The starting design was a 77-residue minibinder that lay with its fourth strand paired against a strand of its target, the halobacterial output domain-containing protein from Halopelagius. All structures and binding outcomes described here were predicted by computation, and none was measured.

Target sequence: MGERAEPYERDGSDGKTVVLRHDWDGACGVAVTVARAAAEAWTGDQTDALSLPPVGSVIDTDALERLFASLNREPSVRPNTDESELAFVRFKYVGYEVSVREDGRVTVEEHPY

Starting design: PAEVRRFTRELAAELPGGRATAVYAYRRVGPNVYDLDLRLVFETPAERQEIEARLRVTGAEREVEREAVRILRALVQ

The predicted pose of the binder on its target:
Amino acid sequence: MGERAEPYERDGSDGKTVVLRHDWDGACGVAVTVARAAAEAWTGDQTDALSLPPVGSVIDTDALERLFASLNREPSVRPNTDESELAFVRFKYVGYEVSVREDGRVTVEEHPY
Amino acid sequence: PAEVRRFTRELAAELPGGRATAVYAYRRVGPNVYDLDLRLVFETPAERQEIEARLRVTGAEREVEREAVRILRALVQ
């Protein structure tokens, strides 16, 4: 009854980062992994990805797949490449900041603005 | 410190729709090796969309710039 209208702020800004690992060799495209990560950030349930708009509405997911496919075809000549040197694409999706890294790391975090 | 070259380019004439603003920068990190940073901003009636990418590209400098434009176009369809 009054729990939804409590007068003090919750400290619920932590834990808004979701990380999933996308398998570039798997049956599903990276857009599926992105949608699942966003659903988990949203409700905590990856199956709620079915309720989200398609990732293709904000970025060309085929182009994203092709970009990373070309990078993985010619891997770095530096065996111990620092993670800061890995390629990534970052974009907004359903109010979150999404980052897709060439090694398959998909990060969804609260958009700072 | 490596020299960074930055460019801001409206890609209205180069992209379908005419609404995208592209920013790209590159820095030489080795012989024919560049770190490429890209940002593509769309203006829609509902919200501002922004796509950012970073990747390492090999090739001559003019080829790096051409590759930057190619990637930006692909990301917007």

Binder Glu52 and Arg54 formed backbone hydrogen bonds with target Arg90 and Phe88, respectively. Salt bridges joined Glu52 to target Arg90 and binder Arg56 to target Glu85. Binder Ala53 rested on target Val89, while binder Ile51 and the helix residue Leu75 both met target Ile59. Each round modified the working design, meaning the best design up to that point.

Round 1 put tyrosine in place of Glu52, which was predicted to be tolerated. The salt bridge to target Arg90 disappeared, but the backbone bond survived and the ring lay against target Phe88 and Arg90, perhaps in compensation. The starting design was retained.

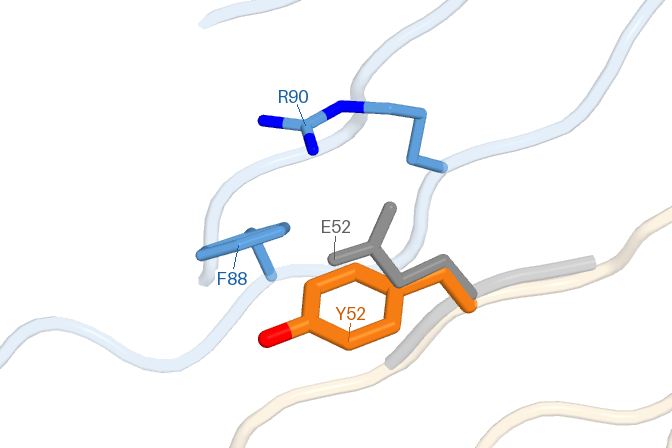
Tyrosine (new side chain, orange) in place of Glu52 (old side chain, gray), with target Phe88 and Arg90 in blue. Here and below, any dashes link polar atoms that lie close in one sampled model; the text goes by what most predictions agree on, which may be fewer bonds.

Round 2 introduced glycine in place of Glu47 and proline in place of Ala60, and computed binding went up. Neither loop position contacted the target steadily, before or after. Elsewhere, binder Leu75 gained a backbone bond with target Asp60 and packing against target Ala63 and Leu64, while binder Arg56 stopped packing against target Glu85. Altered loop geometry may have reseated the binder. Both substitutions were kept.

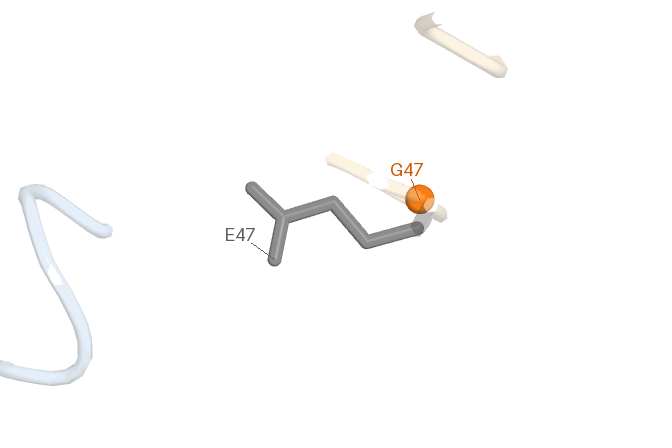
Glycine in place of Glu47, with no target residue near enough to draw.

With valine in place of Arg56 and glycine in place of Leu75 in round 3, predicted affinity decreased sharply. No reliable bound arrangement emerged, and the pair was dropped. Valine could not preserve the salt bridge to target Glu85, and glycine had no side chain to cover target Ala63 and Leu64; either loss might have contributed.

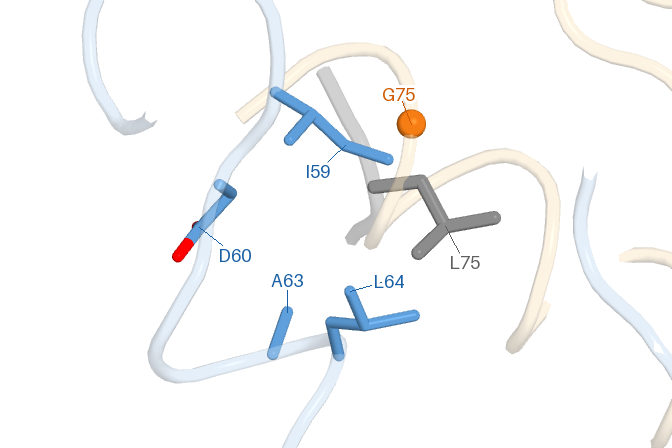
Glycine in place of Leu75, with target Ile59, Asp60, Ala63 and Leu64.

Leucine in place of Val76, in round 4, was predicted to impair binding and was not kept. This loop valine had only grazed target Asp60, and leucine found no stable partner. Its neighbour Leu75 lost its packing against target Ala63 and Leu64, suggesting an indirect cost.

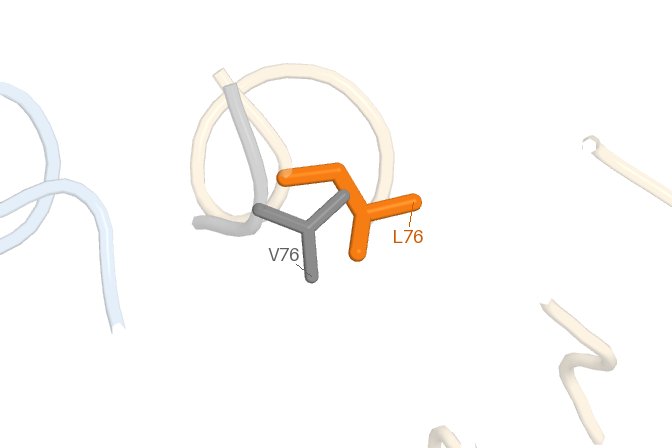
Leucine in place of Val76, with no target residue within drawing range.

Round 5 placed leucine at the position of Ala13, a substitution predicted to be advantageous, and it entered the working design. Neither residue engaged the target steadily from this loop, so the contacts did not explain the gain.

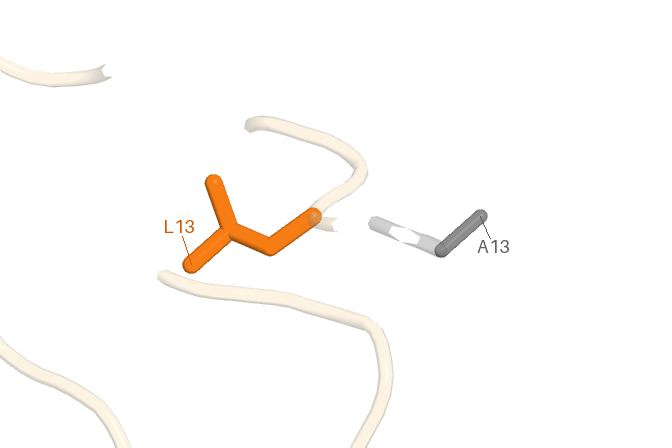
Leucine in place of Ala13, with no target residue nearby.

Round 6 combined leucine in place of Glu50, tyrosine in place of Ala53, lysine in place of Arg56 and tyrosine in place of Ala74. Computed binding fell steeply, the complex could not be modelled with confidence, and the set was discarded. Ala53 had sat against target Val89, and Ala74 had skirted target Asp60 and Ala63. Large rings may have crowded these sites, although no substitution was isolated.

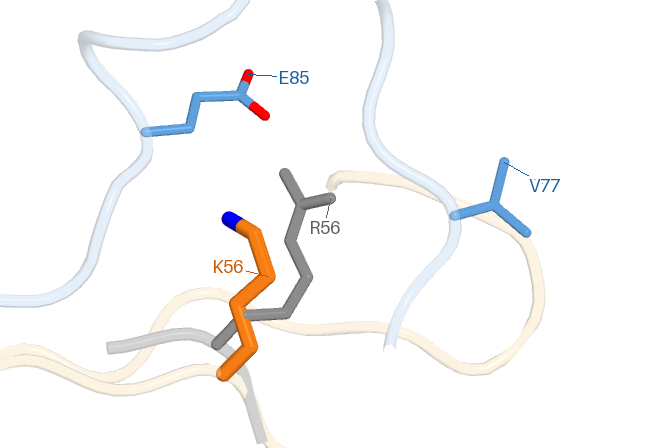
Lysine in place of Arg56, overlaid on the earlier design's pose, with target Val77 and Glu85.

In round 7, glutamate in place of Leu75 was predicted to be severely damaging and was rejected. Leucine's packing against target Ile59, Ala63 and Leu64 and its backbone bond to target Asp60 all dwindled to marginal contact. A carboxylate is costly to remove from water, and it probably suited neither this hydrophobic patch nor the adjacent aspartate.

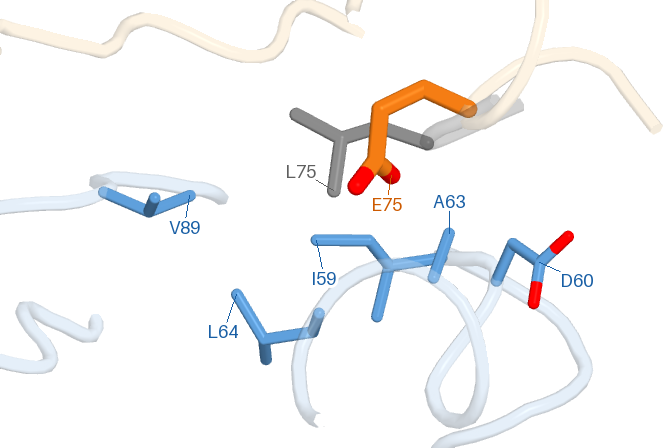
Glutamate in place of Leu75, with target Ile59, Asp60, Ala63, Leu64 and Val89.

Proline in place of Ala12 and arginine in place of Glu67, in round 8, left computed binding about level. These positions, in the binder's first strand and its helix, had no lasting target contact in either version. The working design stayed as it was.

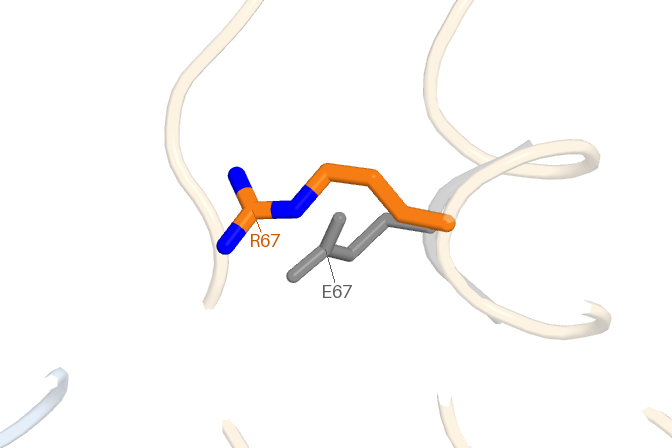
Arginine in place of Glu67, with no target residue close enough to show.

Round 9 brought lysine in place of Asp35, tryptophan in place of both Gln49 and Leu75, and histidine in place of Val76. Predicted affinity decreased greatly, and none was kept. Lys35 reached target Glu85 and Trp75 extended onto target Leu67 and Val89, but the hydrogen bonds from positions 49 and 75 to the backbones of target Lys92 and Asp60 were gone. Those losses may have outweighed the broader packing.

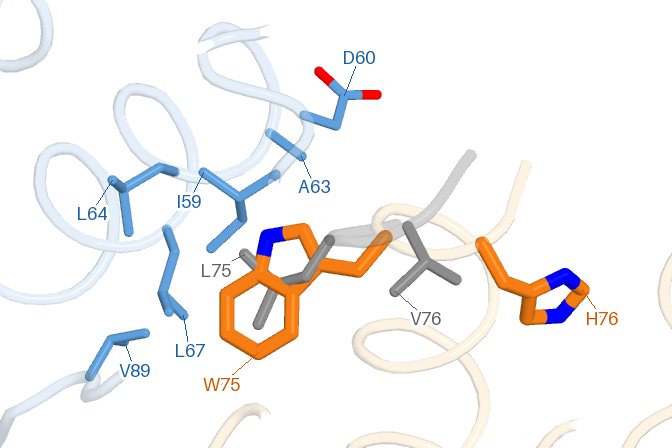
Tryptophan in place of Leu75 and histidine in place of Val76, with target Ile59, Asp60, Ala63, Leu64, Leu67 and Val89.

Round 10 tested phenylalanine in place of Gln49, lysine in place of Arg54, alanine in place of Val76 and glutamate in place of Gln77. The set was predicted to impair binding strongly and was dropped. Lys54 preserved the contacts with target Phe88, whereas Phe49 traded the hydrogen bond to target Lys92 for packing against target Val58. That trade, or the negative charge of Glu77 near target Asp60, may have been unfavorable.

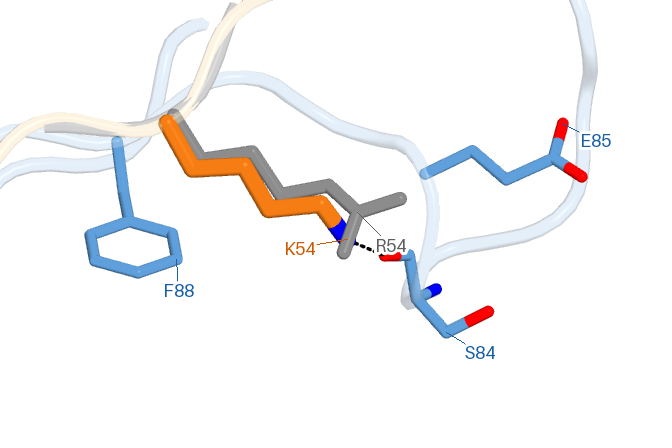
Lysine in place of Arg54, with target Ser84, Glu85 and Phe88.

Round 11 put serine in place of Leu15, phenylalanine in place of Tyr24, arginine in place of Glu67 and leucine in place of Gln77. Predicted affinity increased, and all four joined the working design. Where Gln77 had only brushed target Asp60, Leu77 lay along the target from Gly56 to Asp60. The other three made no steady contact, so this packing was a plausible but unproven source of the gain.

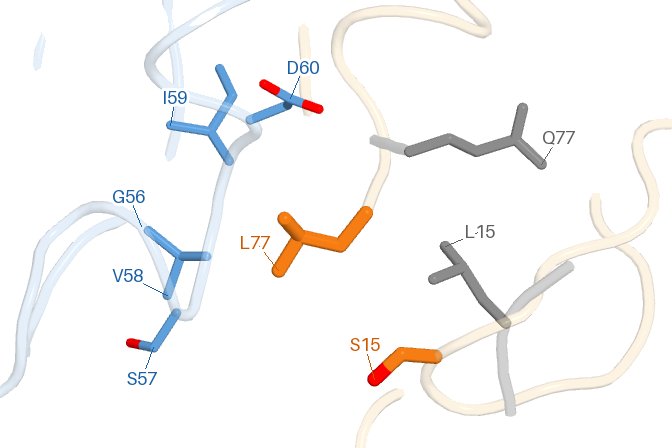
Leucine in place of Gln77 and serine in place of Leu15, with target Gly56 through Asp60.

In round 12, threonine in place of Arg19, proline in place of Arg48, valine in place of Gly59 and alanine in place of Pro60 were together predicted to be tolerated. Position 48 remained in faint contact with target Lys92, and the others stayed off the interface. None was adopted.

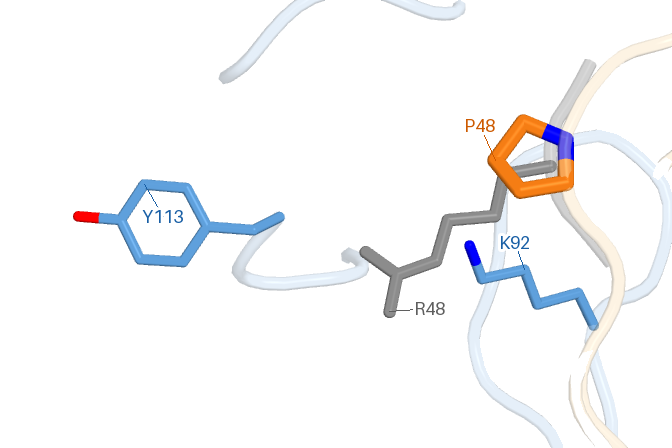
Proline in place of Arg48, with target Lys92 and Tyr113.

Lysine in place of Leu75, in round 13, sent computed binding far down and was discarded. The binder could no longer be placed reliably. Leucine had nestled among target Ile59, Ala63, Leu64 and Val89, and together with the glutamate result, this suggested that the patch disfavored charge of either sign.

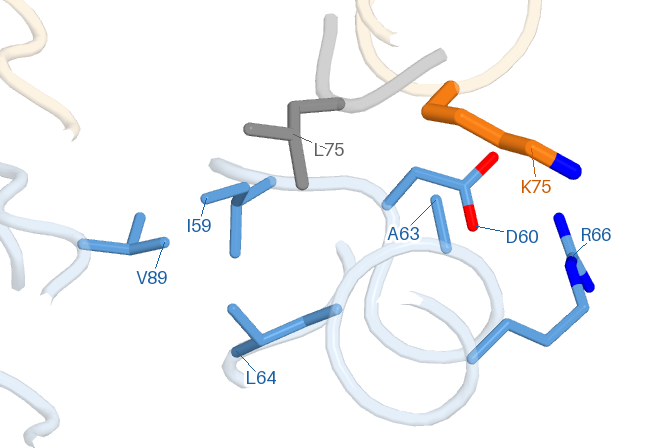
Lysine in place of Leu75, overlaid on the earlier design's pose, with target Ile59, Asp60, Ala63, Leu64, Arg66 and Val89.

Round 14 tested leucine in place of Glu50 alone, with little change in predicted affinity. Both residues merely skimmed target Arg90, Phe91 and Lys92, and binder Glu52 lost its packing against target Phe88 without evident cost. Leu50 was not kept, but by itself it seemed unlikely to account for round 6.

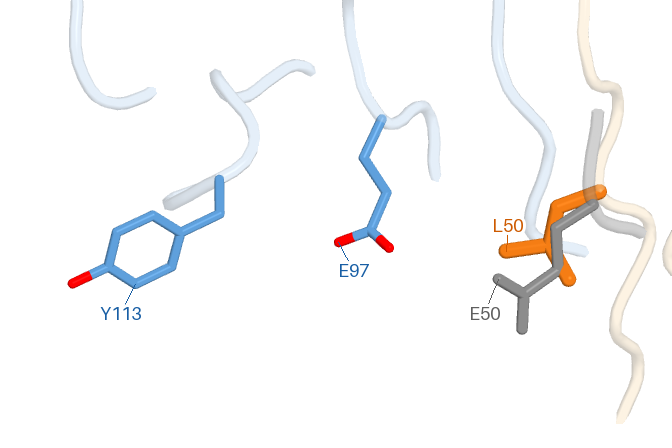
Leucine in place of Glu50, with target Glu97 and Tyr113.

Round 15 combined tryptophan in place of Glu50, tyrosine in place of Ala53, histidine in place of Ala74 and asparagine in place of Leu77. This was predicted to be highly damaging, yielded no trustworthy complex and was rejected. As in round 6, rings replaced alanines lying near target Val89 and Ala63, again hinting at crowding, though the other substitutions could have contributed.

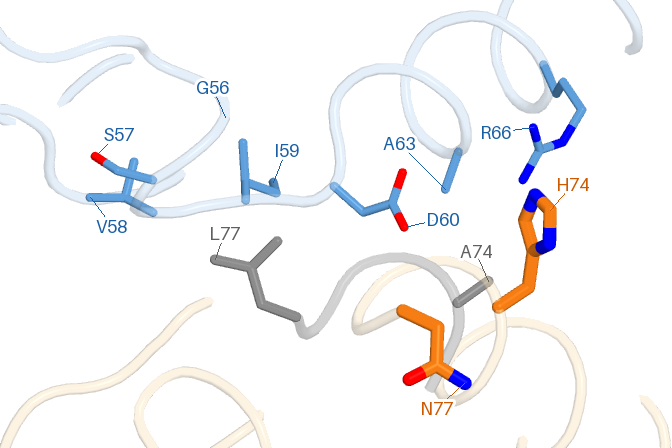
Asparagine in place of Leu77 and histidine in place of Ala74, overlaid on the earlier design's pose, with target Gly56 through Asp60, Ala63 and Arg66.

With arginine in place of Gln49 and threonine in place of Glu52 in round 16, computed binding went down, and the pair was set aside. Arg49 lost glutamine's hydrogen bond and packing with target Lys92, possibly through charge repulsion. Thr52 kept the backbone bond to target Arg90 but not the salt bridge or the contact with target Phe88. Since each of those two losses had been tolerated separately, position 49 was the likelier cause.

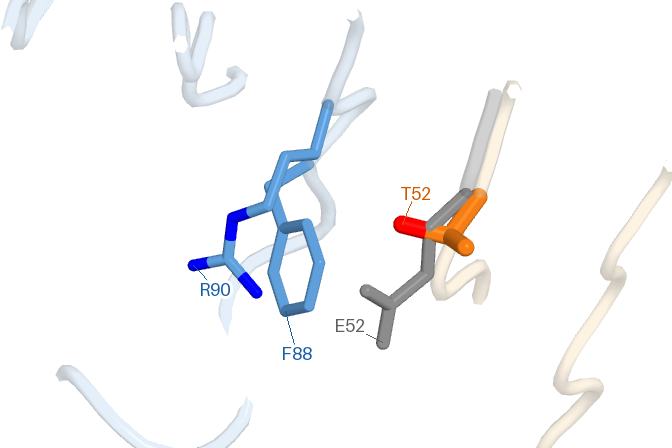
Threonine in place of Glu52, with target Phe88 and Arg90.

Methionine in place of Leu77, in round 17, was predicted to be tolerated, and leucine stayed. Methionine gave up the packing along target Gly56 to Asp60, keeping only a light touch on the aspartate. Binder Leu55 gained contact with target Leu67, while binder Glu52 left target Phe88 and neared the like-charged target Glu97. Either these shifts balanced out, or the Leu77 packing mattered less than round 11 had suggested.

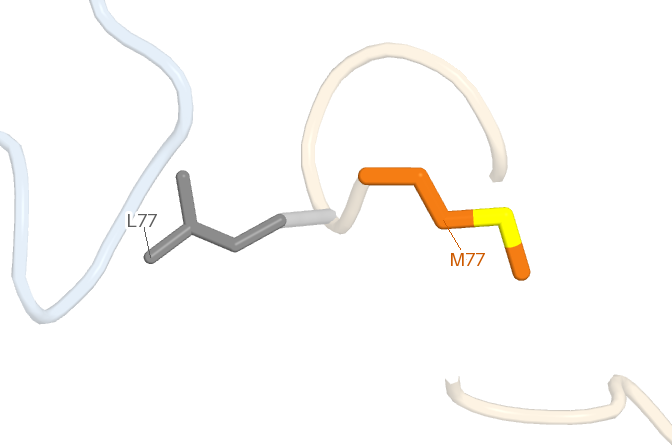
Methionine in place of Leu77, with the old binder overlaid on the new pose and no target residue near enough to draw.

Round 18 put glutamine in place of Glu50, and predicted affinity was essentially unchanged. Previously marginal, this position gained a backbone bond with target Lys92, while binder Glu52 lost its packing against target Phe88. The exchange brought no net benefit and was not carried forward.

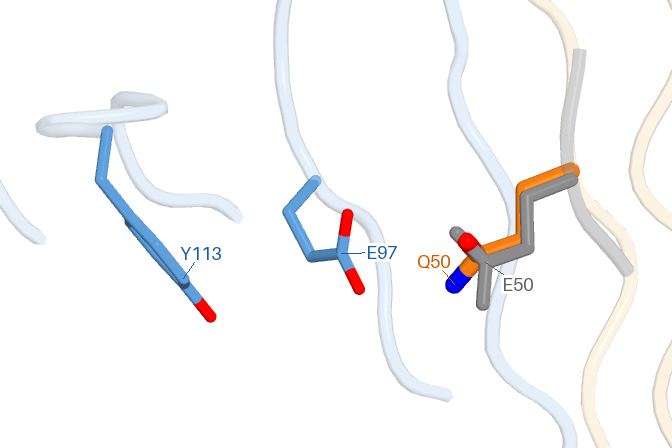
Glutamine in place of Glu50, with target Glu97 and Tyr113.

Round 19 introduced glutamine in place of Glu52, serine in place of Ala53, aspartate in place of Arg54 and phenylalanine in place of Leu75. Computed binding dropped sharply, no dependable pose was found, and the set was dropped. Both the strand facing target Phe88 to Arg90 and the helix contact had been altered at once, so the cause could not be assigned.

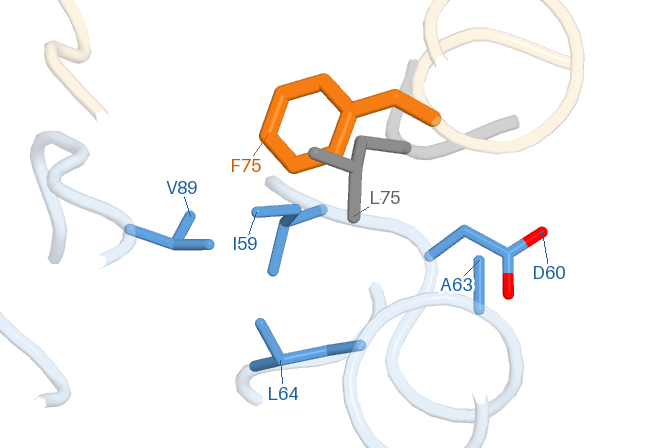
Phenylalanine in place of Leu75, overlaid on the earlier design's pose, with target Ile59, Asp60, Ala63, Leu64 and Val89.

The best design overall was that of round 11, carrying Leu13, Ser15, Phe24, Gly47, Pro60, Arg67 and Leu77. Its predicted binding was far better than that of the start, and its interface was modelled with confidence.

Final design: PAEVRRFTRELALESPGGRATAVFAYRRVGPNVYDLDLRLVFETPAGRQEIEARLRVTGPEREVERRAVRILRALVL

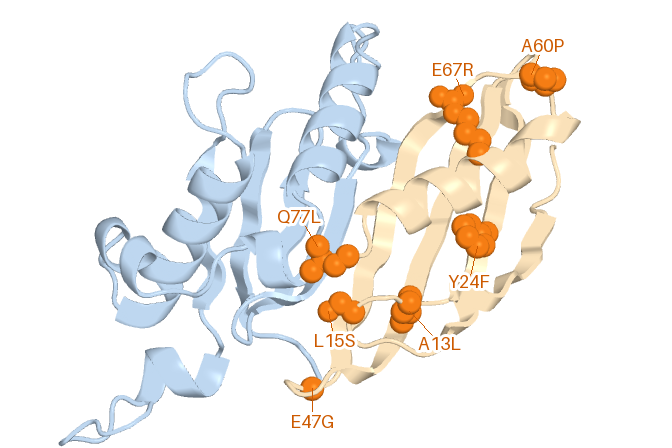
The final complex, with the target in pale blue, the binder in pale orange and side chains that differ from the start as orange spheres.

The predictions favored a binder that paired a strand with target Phe88 to Lys92 and covered the neighbouring hydrophobic surface. The clearest preference was at binder position 75, where leucine sat among target Ile59, Ala63, Leu64 and Val89 and bonded through its backbone to target Asp60. Binder Ile51 and Ile71, never varied, added nonpolar contacts with target Ile59 and Leu67. Valine was favored over leucine at binder position 76, and either leucine or methionine served at 77.

Along the binder strand, positions 52 and 54 supplied backbone pairing, with glutamate or tyrosine accepted at 52 and arginine retained at 54, while position 50 was permissive. A hydrogen-bonding glutamine at 49 and a small residue at 53 appeared favorable, as did a small residue at helix position 74, though only combined substitutions supported this. Loop substitutions away from the interface also raised computed binding. The predictions argued most firmly against charge at position 75, and more tentatively against bulky rings at 53 and 74 or giving up hydrogen bonds to the target backbone for extra packing.